Designing a nanobody against a group II intron maturase-specific domain

Our target is a group II intron maturase-specific domain-containing protein from Bacillota, possibly just one domain of it: MREIRKRNKLYSLEELADIMNPILRGWANYFIKFCASEARKILDFVNLTLVRFIRFKYKTVKRSKAKAFRYLVRMAKAQPNLFYHWQMGIRPTIG

Our starting nanobody, numbered sequentially along its chain and not by an antibody scheme, is: QVQLVESGGGVVQAGGSLRLSCAASGSISRILTMAWYRQAPGNVRRLVAAIFVKNNTTNYEDSVRGRFTISRDNAENTVSLQMNSLKPEDTAIYYCNVIQLDDDEKILIFSWGQGTQVTVSS

Co-folded model of the target and the binder:
Amino acid sequence: MREIRKRNKLYSLEELADIMNPILRGWANYFIKFCASEARKILDFVNLTLVRFIRFKYKTVKRSKAKAFRYLVRMAKAQPNLFYHWQMGIRPTIG
Amino acid sequence: QVQLVESGGGVVQAGGSLRLSCAASGSISRILTMAWYRQAPGNVRRLVAAIFVKNNTTNYEDSVRGRFTISRDNAENTVSLQMNSLKPEDTAIYYCNVIQLDDDEKILIFSWGQGTQVTVSS
């Protein structure tokens, strides 16, 4: 995630989804068939990784994991199909 | 953290071949995938080929299937992309990518090389 940028700026979340979705589809197809519990863990970690990306991208939430997480929850509610694993029901949610 | 160094890019005539190589060093444990992406001007990086380390299963973008082959050398921590029957549409900067699992931080680590230019002339 540290070097996901085009020239001199960080990718948008939509651009990041375009980069990640082919890999997410590959992981889903492989891991769900052979090791569903490991697949769930990896896909949950994708959401936590996106929180870290949001903290690097947006100054207003840089110091607050909680604010960045809430931003990701709002994005997943507004665009539930943006990332492939969200379509599978692995979304950031308030517990 | 993984350090990635690509090599093998260059200029080639349409129909020709190139072999890209990527040497991985540093903290190379818990790698989930090794991949090649490419980026044409004005576009985001898009997956070309990936190899899933646990069982060497491969995945290819449709436009390169049958022409490109991704392979991995376990002993040398190297991933390669053999590119045959090259077309002008294959012109791009090619980036090596590694995705690692960090169980302690409960995140994924994406590592990228600096990129190597491939130019295919008509």
């Amino acid at each position: 995630m540290r070097e996901i940028r085009k020239r001199n700026k960080l990718y948008s979340l939509e651009e990041l989804a375009d980069i990640m979705n082919p890999i997410l589809r590959g992981w889903a197809n492989y891991f769900i068939k052979f090791c569903a519990s490991e697949a769930r863990k990896i896909l949950d970690f994708v959401n936590l990784t996106l929180v870290r990306f949001i903290r690097f991208k947006y100054k207003t939430v840089k110091r607050s994991k909680a604010k960045a997480f809430r931003y990701l929850v709002r994005m997943a509610k507004a665009q539930p199909n943006l990332f492939y694993h969200w379509q599978m029901g692995i979304r950031p949610t308030i517990g | 953290q993984v350090q990635l160094v690509e090599s093998g890019g260059g200029v080639v005539q349409a129909g020709g071949s190139l072999r890209l190589s990527c040497a991985a060093s540093g903290s190379i444990s818990r790698i989930l995938t090794m991949a090649w992406y490419r980026q044409a001007p004005g576009n985001v990086r898009r997956l070309v080929a990936a190899i899933f380390v646990k069982n060497n299963t491969t995945n290819y973008e449709d436009s390169v299937r049958g022409r490109f082959t991704i392979s991995r050398d376990n002993a040398e921590n190297t991933v390669s992309l053999q590119m045959n029957s090259l077309k002008p549409e294959d012109t791009a900067i090619y980036y090596c990518n590694v995705i690692q699992l960090d169980d302690d931080e409960k995140i994924l680590i994406f590592s990228w090389g600096q990129g190597t230019q491939v130019t295919v002339s008509s």

Nothing here is measured in the laboratory; every structure and every effect on binding is a computed prediction.

The first step makes Lys106Trp and Leu108Tyr in the binder's CDR3, and is predicted to diminish binding sharply. Trp106 lies against the target's Phe45, as the lysine does. Tyr108 keeps the leucine's contacts with the target's Trp27, Phe45, Val46 and Thr49, and adds a hydrogen bond to the backbone of Ile42. But the binder shifts, and its Leu32 leaves the target's Trp27 and Ile42. The larger rings may fit only at a cost elsewhere, so we keep the starting design.

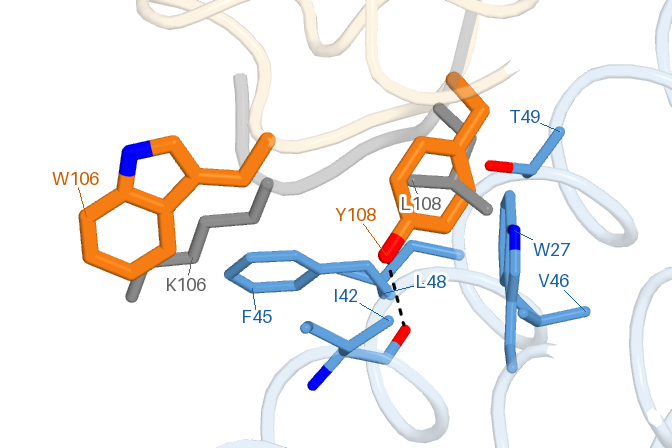
Leu108Tyr and Lys106Trp near the target's Trp27, Ile42, Phe45 and Thr49, with old side chains gray, new ones orange and target residues blue. These views use one predicted model apiece and draw its polar contacts as dashes; only those that persist from model to model count as bonds in the text.

Next come Leu32Trp in CDR1 and Ile107Tyr in CDR3, which are predicted to destabilize the complex greatly. Trp32 adds the target's Phe45 to the leucine's partners, while Tyr107 holds the target's Leu48 and Arg52 but lets go of Thr49. As the binder moves, its framework Val44 loses the target's Tyr11 and Glu15, and its Asp103 loses a salt bridge to the target's Lys41. Neither change is kept.

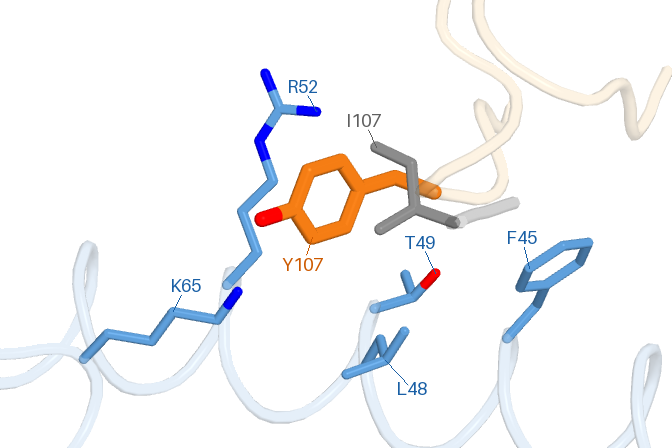
Ile107Tyr beside the target's Leu48, Thr49 and Arg52.

With Lys54Glu in CDR2 and Asp103Glu and Phe110Tyr in CDR3, the nanobody is far less likely to bind, by the model. No reliable placement emerges, so we have only the old contacts to go on. Lys54 grazes the target's Tyr30, Asp103 pairs with its Lys41, and Phe110 rests on its Met1 and Met20. A reversed charge, a longer acid or a hydroxyl among methionines could each be responsible, and we discard all three.

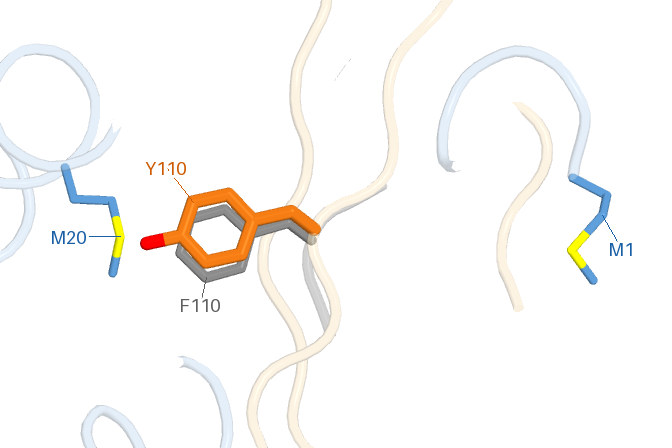
Phe110Tyr with the target's Met1 and Met20.

The fourth step, Ile99Phe with Lys106Tyr in CDR3, is predicted to impair binding severely. Ile99 sits against the target's Ile23 and Trp27, and Lys106 against its Phe45. Rings might look suited to such hydrophobic partners, but the model cannot settle on an arrangement for this variant. Crowding is one possible reason, and the starting design stays.

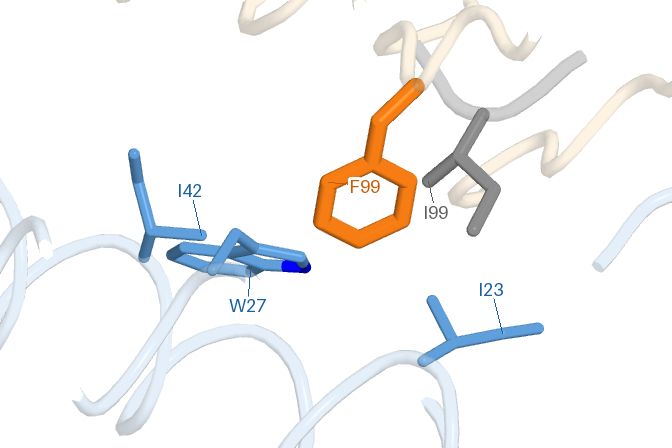
Ile99Phe near the target's Ile23, Trp27 and Ile42.

Thr33Trp in CDR1 and Ile107Phe in CDR3 bring a large predicted loss of binding. The small Thr33 already touches the target's Trp27, and Ile107 nestles against its Leu48, Thr49 and Arg52. These sites may have little room for rigid rings, though without a dependable structure we cannot see a clash. Both changes are dropped.

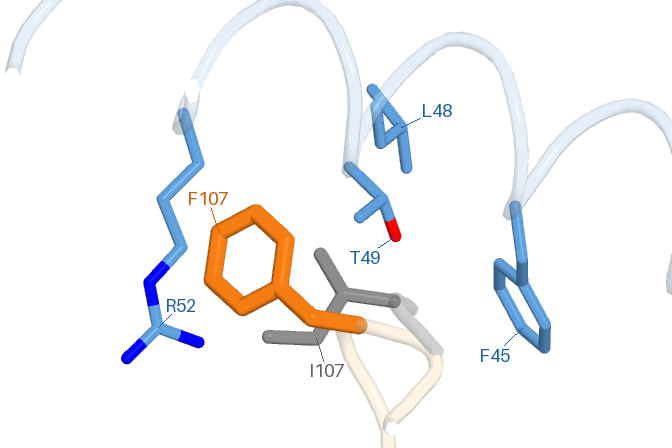
Ile107Phe among the target's Phe45, Leu48, Thr49 and Arg52.

We then have Ile99Trp with Ile107Tyr, a pair predicted to diminish binding. Trp99 trades the target's Trp27 for Met20 and Leu24 while keeping Ile23, and Tyr107 retains only the target's Leu48. The binder slides, again giving up its Val44 contacts and the Asp103 salt bridge. The bigger side chains seem to reseat the interface, and we leave them behind.

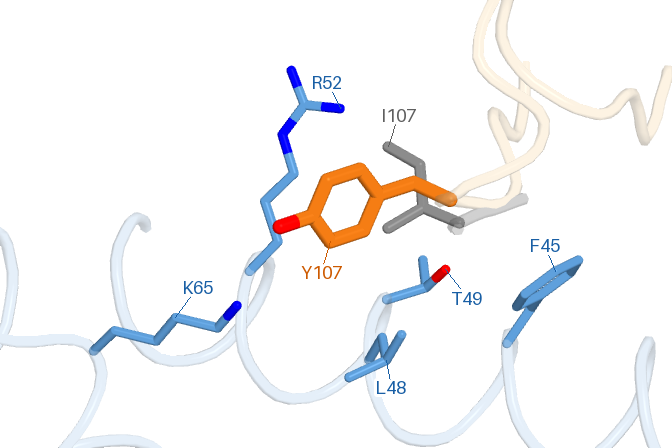
Ile107Tyr with the target's Leu48, Thr49, Arg52 and Lys65.

Step seven puts Leu101Trp and Lys106Met into CDR3, and the predicted complex is much less stable. Both original residues lean on the target's Phe45. Trp101 still does and adds Leu48, but Met106 ends up by the target's Val51, Arg52 and Lys65. The binder is docked differently altogether, so these contacts are not simple additions to the old ones. The starting design remains the best so far.

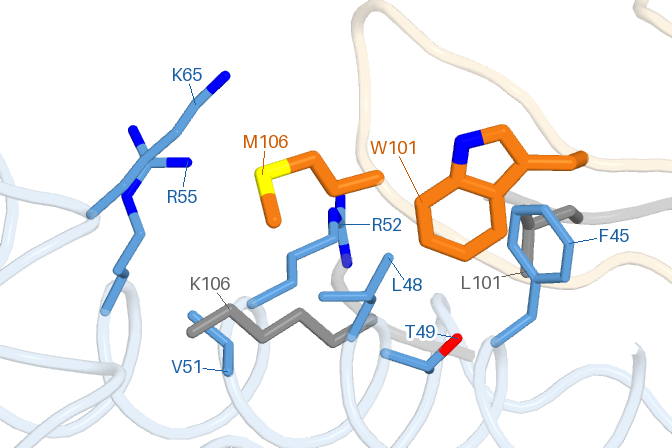
Lys106Met and Leu101Trp near the target's Phe45, Leu48, Val51, Arg52 and Lys65, with the old binder laid onto the new pose.

Asp103Phe and Phe110Leu make the design less likely to bind, by the model. Phe103 gives up the salt bridge to the target's Lys41 and finds no lasting partner. Leu110 loses the target's Met1 and Met20 and only brushes Ile4. The binder's Trp112 picks up the target's Arg7, but its Val44 comes away from the surface. Both changes remove a contact that makes chemical sense, and neither is kept.

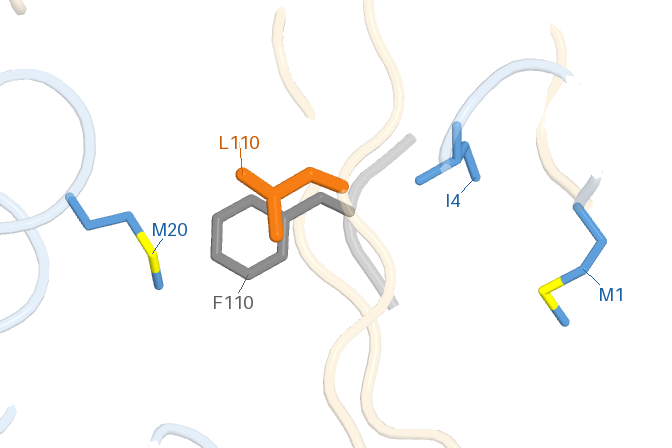
Phe110Leu near the target's Met1, Ile4 and Met20.

In CDR2, Phe52Met and Lys54Ala are predicted to weaken binding a great deal. The binder's Phe52 covers the target's Gly26 and Trp27, and a glycine, having no side chain, lets a flat ring lie close to the helix. Met52 leaves that spot for the target's Trp27 and Phe31, while Ala54 makes no consistent contact. The binder shifts and Val44 detaches again. The lost ring is a plausible cause, and we stay with the starting design.

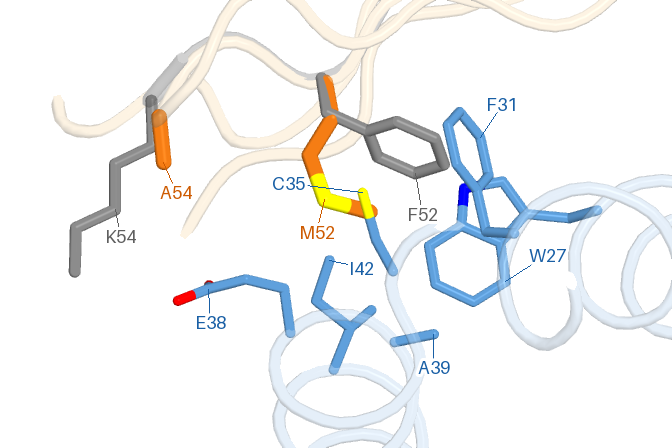
Phe52Met and Lys54Ala near the target's Trp27, Phe31 and Ile42, with the old binder laid onto the new pose.

The tenth step, Ile107Leu with Leu108Phe, is predicted to destabilize the complex drastically. The original pair spans the target's surface from Trp27 to Arg52, with the backbone of Leu108 hydrogen-bonded to the target's Thr49. Both replacements are hydrophobic, yet no trustworthy complex results. Shape seems to matter here as well as hydrophobicity, and the pair is set aside.

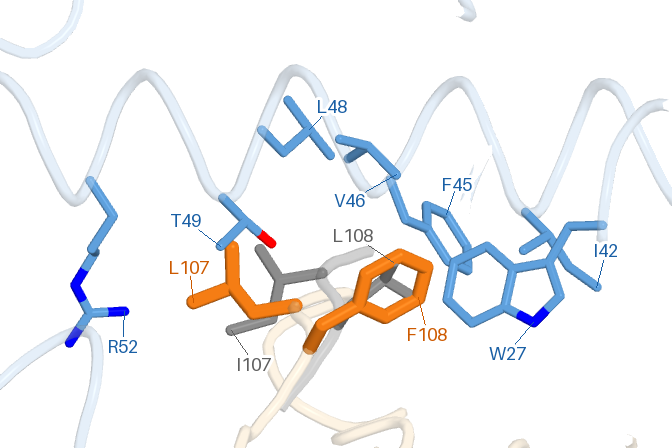
Leu108Phe and Ile107Leu with the target's Trp27, Phe45, Val46, Thr49 and Arg52.

Leu101Ala and Glu105Arg, both in CDR3, are predicted to boost binding. Ala101 still touches the target's Phe45, so that contact does not need the leucine's bulk. Glu105 has no regular partner, and Arg105 comes close to the target's Arg52, where like charges should repel. The contacts therefore do not explain the gain, and we cannot assign it to either change. This becomes the best design so far, and we carry both forward.

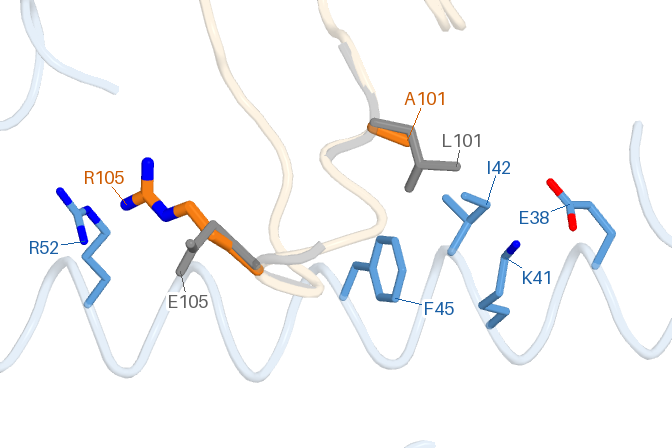
Leu101Ala and Glu105Arg near the target's Lys41, Phe45 and Arg52.

On that design, Phe52Ala, Lys54Arg and Leu108His are predicted to impair binding heavily. The model offers no convincing placement. Alanine removes the ring over the target's Gly26 and Trp27, and histidine brings a polar ring to the hydrophobic patch around its Trp27 and Phe45. Either could be costly, and we cannot separate them from the change at the lightly engaged Lys54. None is kept.

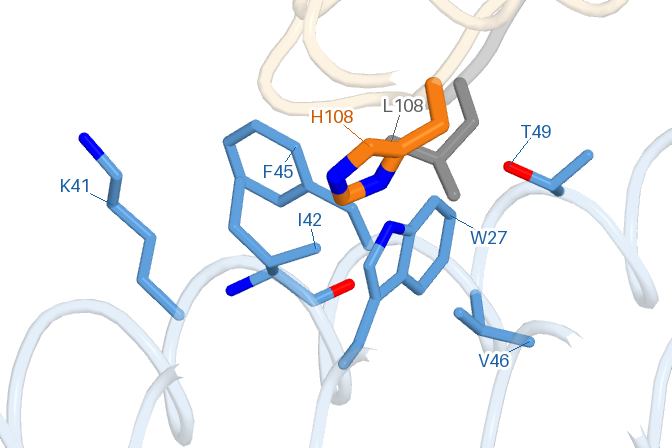
Leu108His near the target's Trp27, Ile42, Phe45 and Thr49, with the variant laid onto the earlier design's pose.

Arg105Tyr with Ile107Arg leaves the nanobody much less likely to bind, by the model. The charge beside the target's Arg52 is removed from binder position 105, but another appears at 107, where isoleucine fits against that same arginine and the target's Leu48 and Thr49. Repulsion and lost packing are reasonable guesses, with no firm structure to check them against. The best design so far stands.

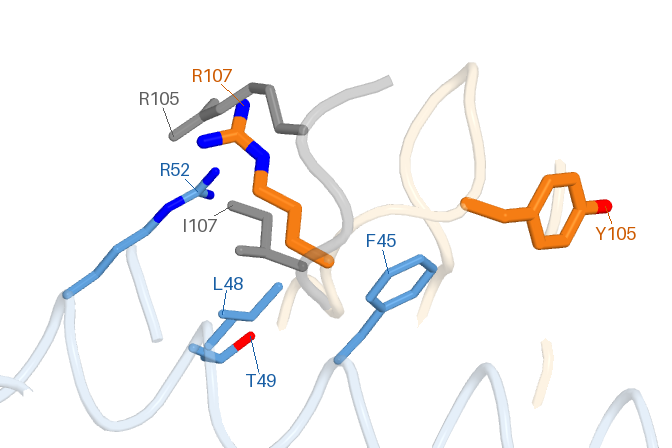
Ile107Arg and Arg105Tyr beside the target's Leu48, Thr49 and Arg52.

Step fourteen combines Ala50Leu in CDR2 with Lys106Arg in CDR3, and is predicted to stabilize the complex. Ala50 hardly reaches the target's Ile23, whereas Leu50 sits firmly against it. Arg106 keeps the positive charge and the contact with the target's Phe45, and extends to Leu48. Meanwhile the binder's Phe52 gains packing against the target's Tyr30, and its Asn55 gains a hydrogen bond to it. Both changes appear to fill available space, and both join the best design so far.

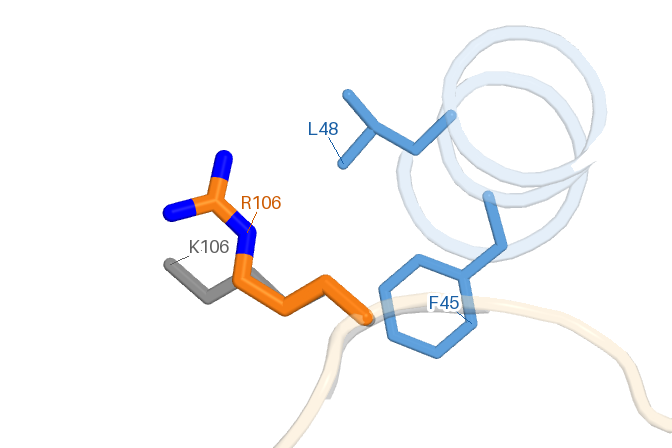
Lys106Arg with the target's Phe45 and Leu48.

Thr57Tyr in CDR2 and Ile99Leu in CDR3 cause a steep fall in predicted binding. Tyr57 meets the target's Tyr30 as the threonine does, but the hydrogen bond from the binder's Asn55 disappears. Leu99 only skims the target's Ile23 and Trp27, and the binder's Leu108 slips from Trp27 toward Ile42. Leucine is the same size as isoleucine, so where the side chain branches may matter at 99. We keep neither change.

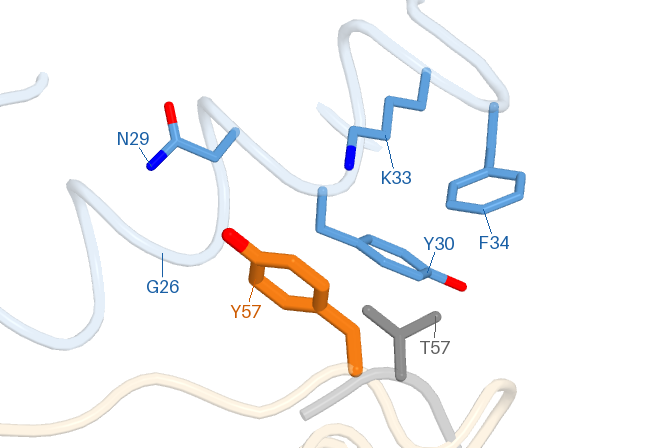
Thr57Tyr near the target's Gly26, Asn29, Tyr30 and Phe34.

Ile28Leu and Ser29Asp in CDR1 leave predicted binding essentially unchanged. Neither position holds a steady contact with the target before or after, which probably explains the tolerance. A salt bridge between the binder's neighboring Arg30 and the target's Glu38 is lost without evident cost. We continue without these changes.

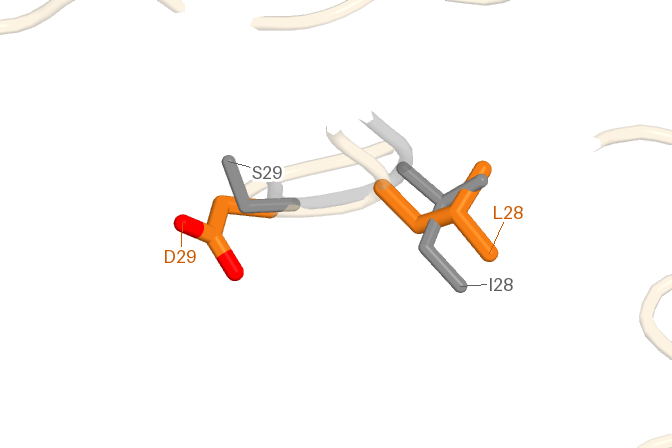
Ile28Leu and Ser29Asp, with no target residue near enough to be drawn.

Then Asn55Trp in CDR2 and Arg106Tyr in CDR3 are predicted to diminish binding. Trp55 gives up both packing and hydrogen bonding with the target's Tyr30 in exchange for Phe31 and Phe34. Tyr106 keeps the target's Phe45 but loses Leu48. The new aromatic contacts apparently fail to repay what is lost, so the asparagine and arginine stay.

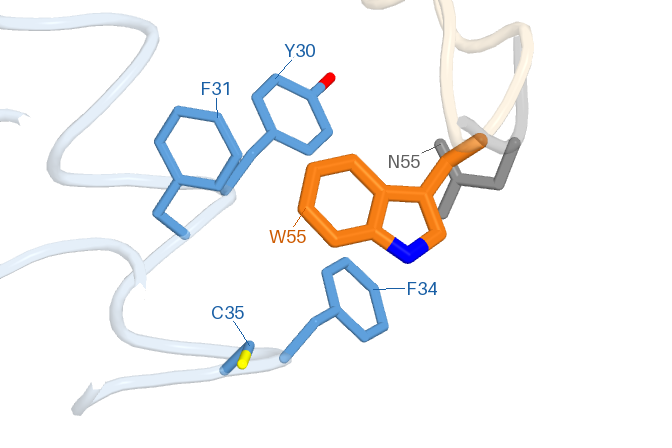
Asn55Trp among the target's Tyr30, Phe31 and Phe34.

Step eighteen brings Thr57Ser and Asn59Asp in CDR2 and Ile99Val in CDR3, and is predicted to improve binding. Ser57 still rests on the target's Tyr30, and Asp59, like the asparagine, just brushes its Gly26. Val99 releases the target's Ile23 but holds Trp27. The binder's Leu50 now reaches the target's Gly26 and its Phe110 reaches Trp27, although a few contacts go, including that of its Leu32 with the target's Ile42. Smaller side chains may let their neighbors settle closer. All three changes enter the best design so far, with the credit undivided.

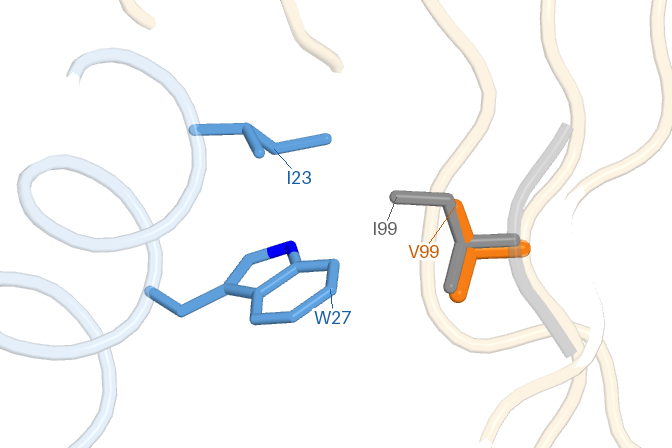
Ile99Val with the target's Ile23 and Trp27.

Val99Met and Asp103Phe are predicted to destabilize the complex substantially. Met99 touches the target's Ile23 as well as Trp27, and Phe103 lies against its Lys41, Ile42 and Phe45. But the salt bridge is gone, the binder's Thr33 loses a hydrogen bond to the target's Trp27, and its framework Val44 and Leu47 lose the target's Ile19 and Ile23. Local packing seems a poor trade for these, and both changes are dropped.

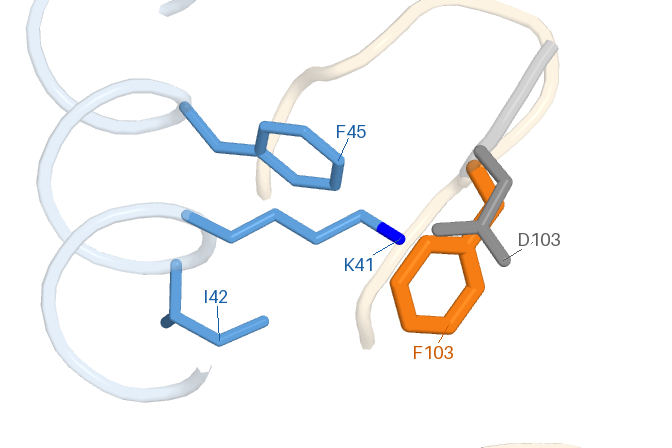
Asp103Phe beside the target's Lys41, Ile42 and Phe45.

The best design overall is thus the one from step eighteen, carrying Ala50Leu, Thr57Ser, Asn59Asp, Ile99Val, Leu101Ala, Glu105Arg and Lys106Arg. It is predicted to bind far better than the starting nanobody, and the model is confident of its interface.

Its sequence is: QVQLVESGGGVVQAGGSLRLSCAASGSISRILTMAWYRQAPGNVRRLVALIFVKNNSTDYEDSVRGRFTISRDNAENTVSLQMNSLKPEDTAIYYCNVVQADDDRRILIFSWGQGTQVTVSS

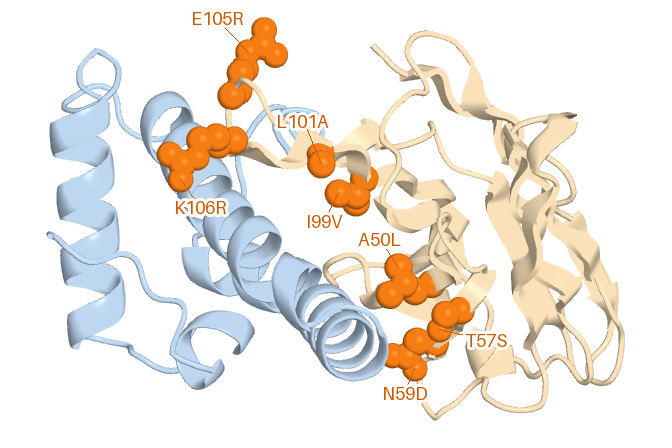
The whole final complex, with the target pale blue, the binder pale orange and side chains that differ from the start as orange spheres.

So what does this target want? The predictions favor a close fit over its largely hydrophobic helices, though changes always come in groups, so each preference is an inference. The target's Trp27 is the hub, surrounded by the binder's Leu32, Thr33, Phe52, Val99, Leu108 and Phe110. The favored side chains there are phenylalanine at 52 and 110, leucine at 32 and 108, a hydrogen-bonding threonine at 33, and a compact, beta-branched residue at 99.

Along the target's helix from Lys41 to Arg52, the predictions favor aspartate at binder position 103 for the salt bridge, arginine at 106 across Phe45 and Leu48, and isoleucine at 107, with the backbone of 108 bonded to Thr49. Alanine at 101 and arginine at 105 come along for reasons the contacts leave open. In CDR2, leucine at 50 covers the target's Ile23 and Gly26, while small polar residues at 55 and 57 suit its Tyr30. The framework contributes too: Tyr37 bonds to the backbone of the target's Ile19, and Val44, Leu47 and Trp112 rest on the target's N-terminal portion.

Above all, the predictions argue against adding bulk where the fit is already close. Every variant that introduces an aromatic ring fares worse, as does every variant that replaces the binder's Phe52, Asp103, Ile107, Leu108 or Phe110. What they favor is modest adjustment that keeps the framework seated and the Lys41 salt bridge intact.